# Antibody substitutions against undecaprenyl-diphosphate phosphatase

The antibody Fv studied here covers a largely helical surface of undecaprenyl-diphosphate phosphatase from Alteromonadales, where leucines and phenylalanine lie alongside asparagines and the end of the chain. All structures are computer models, and the binding outcomes are predicted from them, not measured.

Target sequence: MLLVKITQLDHAIFKGLFKPNAPKWWQHLFVNLSRTGDGVVYLIFASWLLYQNDNNSLLMLNVLLLGFAIERPLYYLFKNLFKRTRPCNWQGGFSYIKPSDQFSLPSGHSAAAWLFATVLGFFYPQLWPLLMLWASSVAVSRVMLGVHYPVDIILGSIMGYGCAHLSLQITGAL

Starting Fv: VH: DVQLQESGPSLVKPSQTLSLTCSVTGDSVAAGYWSWIRKFPGNRLEYMGYVLLLGQAVYNPSLKSRISITRDTSKNQYYLDLNSVTTEDTATYYCANVHFDYWGQGTLVTVSA VL: DIVLTQSPATLSVTPGNSVSLSCRASQSVDTRLHWYQQKSHESPRLLIKAATTLMSGIPSRFSGSGSGTDFTLSINSVETEDFGMYFCQQKYPYLITFGGGTKLEIK

A model of the two together, with the target as the first chain:
């Protein structure tokens, strides 16, 4: 069974990455990385784009809003379709942060970060390496904090990237 | 089939406002992104701008001080207003979707005293 | 501002011959260059999307090539219905510009 082998590999990779007795500096590092991908950060950025009120800022705001309007329903749909148990919710498991909801797949932080990075990378291609690093760091932080498996992050990233590209196409930016 | 049709005056005096209407059939103005393009004598095309999902518009910077693109979703129409026109604004005006795969037939607007 | 320079401005050809139309961008647009045809008294029609992708319903005698700054539209065995204006166009990211056009006319 291919799905069983993928799940076993996913759990094994999680066990190799997650450190149940991590030092405080490790915990602070990944908590802060994860917070850079919080919804408040995106709202502040959207407000700044509206304040700038130039052609690039208004178009980028429209692309981001449509992208999240596509991504958020897909996120909730997949959460309720798959109903995957988080690593921290298994017997003997824990996490360094409290998860926002019951189900693991897909990662909302990973999807949001990759959506944001993809859109900004389109408008500012010179920033693309930094944006990819940041989005990957936000995604990986969710595994290091114990709330997601690697597959949750990968599928979340793919969903976010795909929603960003679809939004770029619909708005006519691409 | 998506169809676009321009309408408005064919003659406008200098310093007045050029106002055009694009009527859209076969698609919803509220669900799409819609643009204005003009073709000058001598066959030069100029992109003017398009309306965004939130009702804001993105404009060609050379026109930004005097252009307005708006929409009326209840009539399934969108509009071009170009203020303070001169004879240099004489052109054939087209409406099109943001991907330019659907165009109107165009309307010639002459700016002359 | 990205300037698109089309050459030649006018191209006279006998039907049945093949032609190539050039579009040069002032800076790289990668593959985000599009080709349009406009016949007399008609609206522009999209022929080629993204430098090389032929649109549905466009005859296979049309083809596009190029990337970066140099792009070519080729018409194998020009037919009488092909005469008219041809424009290249780019989108980066919000400022759309068109080339000056090439008039394809009967020799």

Numbering runs sequentially along each chain. Each candidate is built on and compared with the template, the best design so far.

## Heavy-chain Leu54 to Phe, light-chain Pro93 to Leu

Problem: Heavy-chain Leu54 grazes target Asn62 and Leu65, while light-chain Pro93 brushes target Asn56, Phe122, Phe123 and Ala173. What do phenylalanine and leucine do in their places?

Solution: The pair is predicted to strengthen binding and becomes the template. Phe54 rests against target Leu65. Leu93 meets target Phe122 and Phe123 and forms a backbone hydrogen bond with Ala173. Fuller nonpolar contact probably helps, though neither substitution can be credited alone.

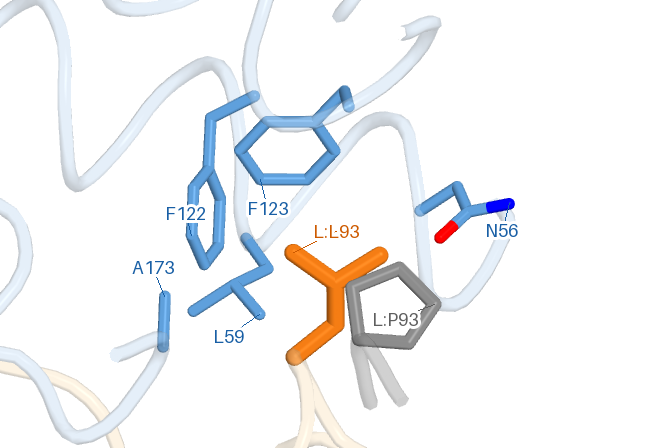
Light-chain Pro93 (gray) to Leu (orange), with target Asn56, Phe122, Phe123 and Ala173 in blue. Each close-up shows one of several predicted models, with close polar atoms joined by dashes; the text goes by what most predictions agree on, which may be fewer bonds.

## Heavy-chain Val58 to Ala and Tyr59 to Glu

Problem: Val58 lies against target Asn55, and the Tyr59 backbone hydrogen-bonds to it. How do alanine and glutamate fare?

Solution: This candidate is expected to be a much weaker binder. The backbone bond survives, but Ala58 hardly reaches Asn55, and heavy-chain Tyr50 loses its bond to target Thr171. Lost packing or the added charge may be responsible.

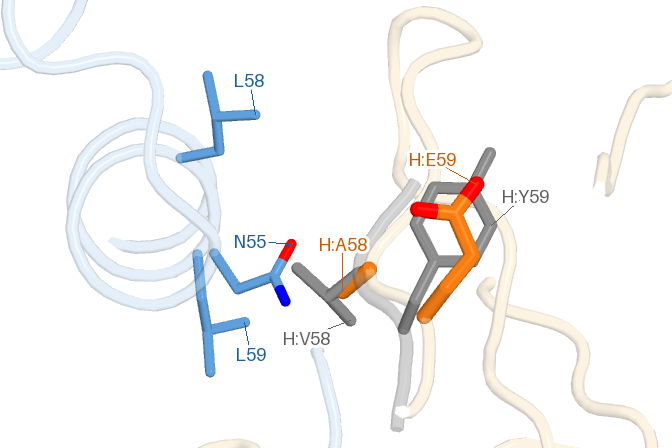
Heavy-chain Val58 to Ala and Tyr59 to Glu, with target Asn55, Leu58 and Leu59.

## Heavy-chain Phe54 to Tyr and Tyr59 to Pro

Problem: Phe54 contacts target Leu65, and the Tyr59 backbone bonds to target Asn55. What follows from tyrosine and proline here?

Solution: Binding is predicted to weaken greatly. The model finds no reliable placement, so contacts cannot explain the result. In general, proline removes a backbone hydrogen-bond donor, and a hydroxyl is costly to bury among leucines.

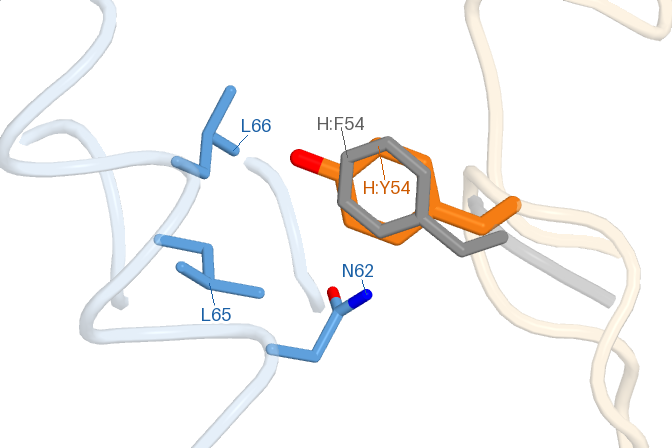
Heavy-chain Phe54 to Tyr, with target Asn62, Leu65 and Leu66.

## Heavy-chain Tyr59 to His and Val98 to Gln

Problem: Tyr59 bonds to target Asn55, and Val98 sits against target Gly172. What if they become histidine and glutamine?

Solution: A much weaker binder is expected. His59 keeps the backbone bond and Gln98 adds one to target Ile170, but bonds to the target backbone at Phe122, Gln169 and Thr171 disappear. One new bond apparently cannot offset the wider disturbance.

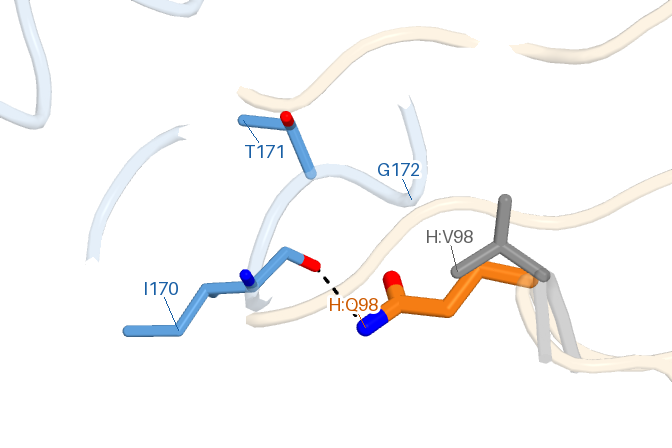
Heavy-chain Val98 to Gln, with target Ile170, Thr171 and Gly172.

## Heavy-chain Ala57 to Gln

Problem: Ala57, in CDR-H2, only skims target Leu58. What does the longer glutamine change?

Solution: It is predicted to weaken binding. Gln57 merely grazes target Asn55 and Leu58, while the light chain loses two hydrogen bonds. The added polar bulk seems to find no partner.

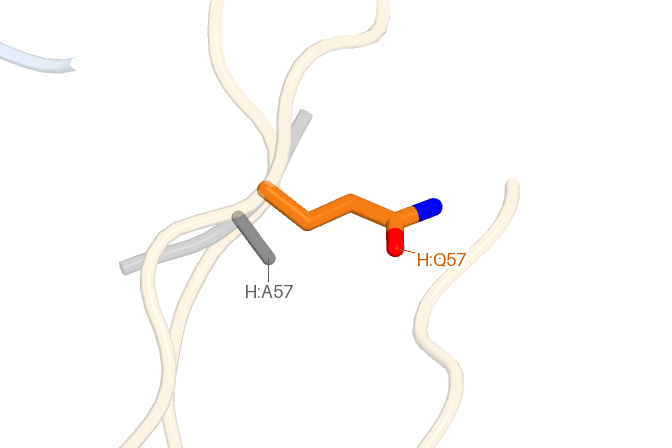
Heavy-chain Ala57 to Gln, with no target residue near enough to draw.

## Light-chain Lys91 to His

Problem: Lys91, in CDR-L3, leans on target Gly172. How does histidine compare?

Solution: Predicted binding is essentially unchanged, and the template keeps lysine. His91 retains the contact and hydrogen-bonds to the Gly172 backbone, suggesting that either polar side chain serves.

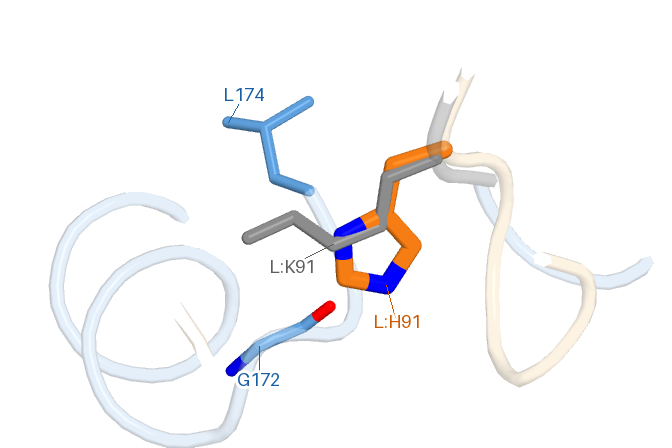
Light-chain Lys91 to His, with target Gly172 and Leu174.

## Heavy-chain Tyr50 to Val

Problem: Tyr50, in CDR-H2, hydrogen-bonds to the backbone of target Thr171. What happens with valine?

Solution: The substitution is predicted to weaken binding sharply. Val50 makes no lasting contact, and heavy-chain Leu52 loses its packing against target Leu58 and Leu59. Beyond supplying a bond, the large ring may support its neighbours.

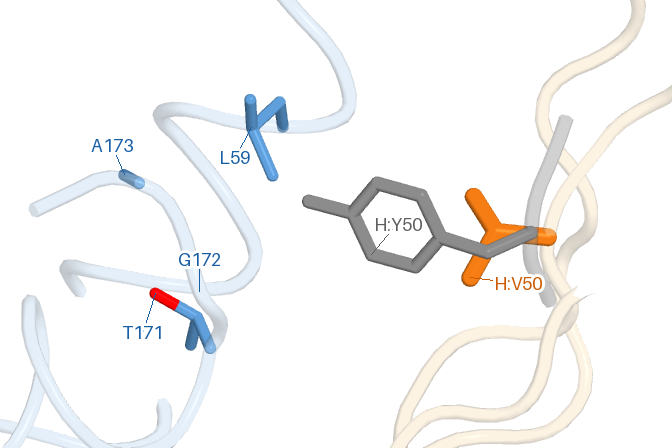
Heavy-chain Tyr50 to Val, with target Leu59, Thr171, Gly172 and Ala173.

## Heavy-chain Gln56 to Phe

Problem: Gln56, also in CDR-H2, touches target Leu58. What does phenylalanine do there?

Solution: This candidate is expected to be a stronger binder and becomes the template. Phe56 spans target Leu50, Leu58 and Leu61. A nonpolar ring likely suits this leucine cluster better than an amide does.

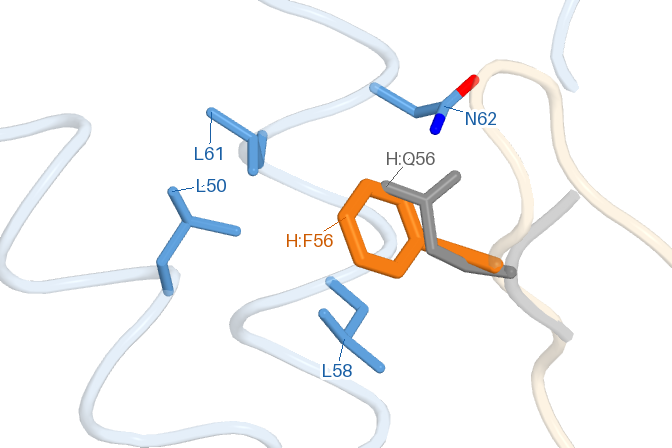
Heavy-chain Gln56 to Phe, with target Leu50, Leu58, Leu61 and Asn62.

## Heavy-chain Val58 to Pro

Problem: Val58 rests on target Asn55. How does proline fare in its place?

Solution: Proline is predicted to weaken binding greatly. It still meets Asn55, but despite some gains elsewhere, heavy-chain Leu52 loses target Leu58, and light-chain Leu93 loses target Phe122 and Phe123. The constrained backbone may shift how the Fv sits.

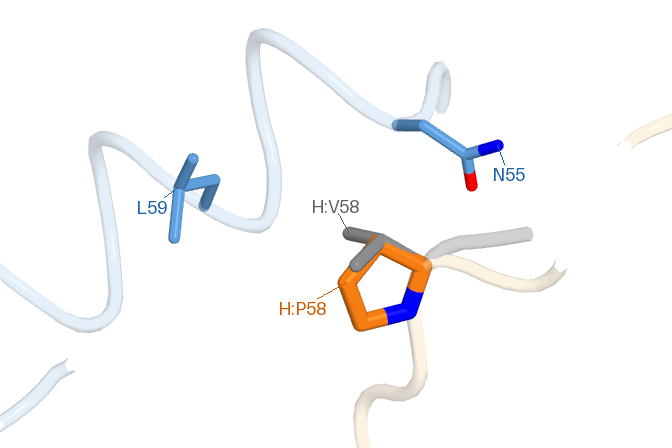
Heavy-chain Val58 to Pro, with target Asn55 and Leu59.

## Heavy-chain His99 to Leu, light-chain Tyr94 to Val

Problem: Heavy-chain His99 bonds to the backbone of target Gln169, and light-chain Tyr94 covers target Asn55 and Asn56. What do leucine and valine bring?

Solution: The result is expected to be a far weaker binder. Leu99 scarcely reaches the target, while Val94 contacts target Asn55 and Leu59. Losing hydrogen bonds to target Gln169, Thr171 and Ala173 may contribute.

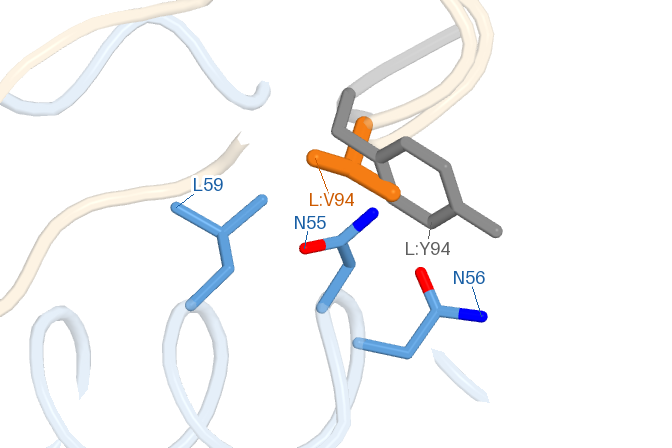
Light-chain Tyr94 to Val, with target Asn55, Asn56 and Leu59.

## Heavy-chain Tyr33 to Glu, light-chain Tyr94 to Ala

Problem: Heavy-chain Tyr33, in CDR-H1, bonds to target Asn62 and touches Ile170 and Thr171. Light-chain Tyr94 covers target Asn55 and Asn56. What if they become glutamate and alanine?

Solution: Together they are predicted to strengthen binding, and both enter the template. Glu33 keeps target Asn62 and Thr171, and Ala94 keeps target Asn55. Heavy-chain Leu53 and Phe54 reach target Leu66, and the Phe54 backbone bonds to Asn62, although bonds to target Gln169 and Thr171 are lost. Smaller side chains may jointly let CDR-H2 settle against the helix.

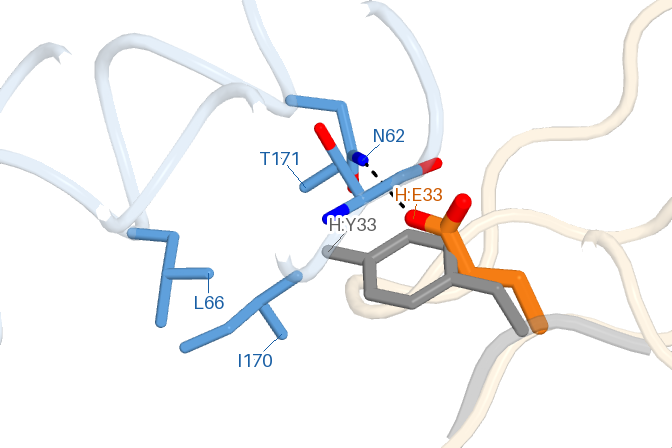
Heavy-chain Tyr33 to Glu, with target Asn62, Leu66, Ile170 and Thr171.

## Heavy-chain Phe56 to Tyr and Tyr59 to Ile

Problem: Phe56 now contacts target Leu50, Leu58, Leu61 and Leu65, and Tyr59 still bonds to target Asn55. How do tyrosine and isoleucine compare?

Solution: A weaker binder is expected. Ile59 preserves the backbone bond, but Tyr56 retains only Leu50. The hydroxyl probably suits the leucines poorly, though isoleucine may share the blame.

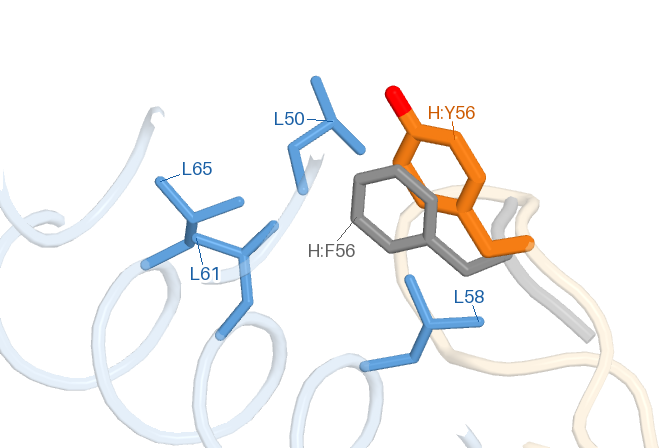
Heavy-chain Phe56 to Tyr, with target Leu50, Leu58, Leu61 and Leu65.

## Light-chain Tyr92 to Phe

Problem: Tyr92 has no persistent target contact in this template. What does removing its hydroxyl do?

Solution: Binding is predicted to stay about the same, so tyrosine remains. Phe92 also lacks a steady contact, which suggests the hydroxyl matters little here.

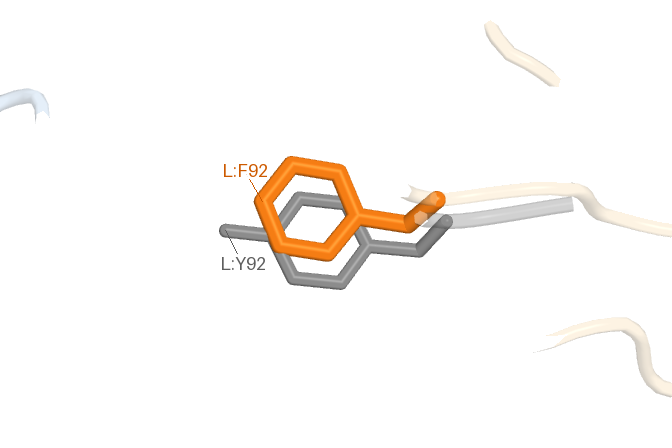
Light-chain Tyr92 to Phe, with no target residue near enough to draw.

## Heavy-chain Glu33 to His

Problem: Glu33 hydrogen-bonds to target Asn62 and touches Thr171. What happens with histidine?

Solution: The change is predicted to weaken binding. His33 touches both residues but bonds to the Thr171 backbone instead. Heavy-chain Phe54 also loses its bond to Asn62, while CDR-H3 regains contacts near the target's end. Holding Asn62 appears to matter more.

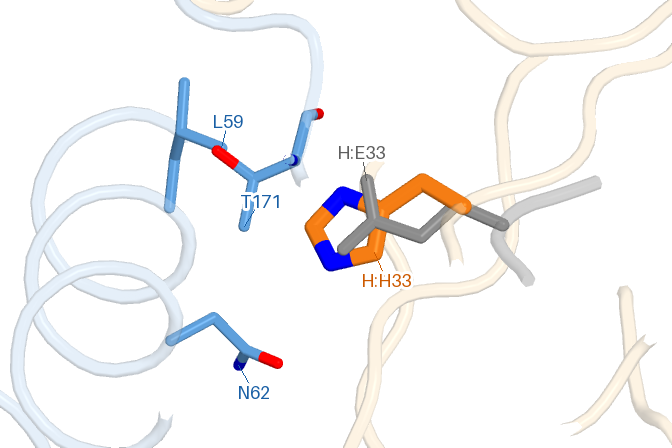
Heavy-chain Glu33 to His, with target Leu59, Asn62 and Thr171.

## What the predictions favor

The best design carries heavy-chain Glu33, Phe54 and Phe56 with light-chain Leu93 and Ala94. It is expected to be a much stronger binder than the starting Fv, and its interface is modelled with confidence.

Final Fv: VH: DVQLQESGPSLVKPSQTLSLTCSVTGDSVAAGEWSWIRKFPGNRLEYMGYVLLFGFAVYNPSLKSRISITRDTSKNQYYLDLNSVTTEDTATYYCANVHFDYWGQGTLVTVSA VL: DIVLTQSPATLSVTPGNSVSLSCRASQSVDTRLHWYQQKSHESPRLLIKAATTLMSGIPSRFSGSGSGTDFTLSINSVETEDFGMYFCQQKYLALITFGGGTKLEIK

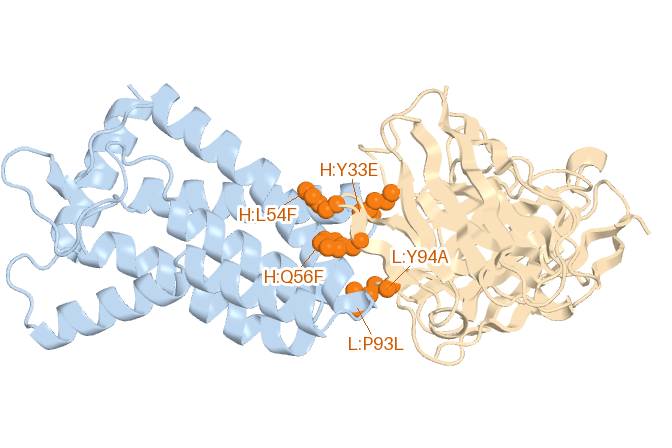
The final complex, with the target pale blue, the binder pale orange and the substituted side chains as orange spheres.

The predictions favor nonpolar side chains at heavy-chain 52, 53, 54 and 56 against the target's helical leucines, with the clearest evidence for Phe56. They also favor hydrogen bonds to target Asn62 from heavy-chain Glu33 and the CDR-H2 backbone. On the light chain, lysine or histidine serves at 91, while Leu93 against the target's phenylalanines and a small Ala94 each belong to a favored pair.

On the heavy chain, they favor keeping Tyr50, Ala57 and Val58, and avoiding histidine at 33, proline at 58 and probably polar groups at 56. Heavy-chain Tyr59 is also safest kept: every candidate replacing it is predicted to bind more weakly, though none changes it alone.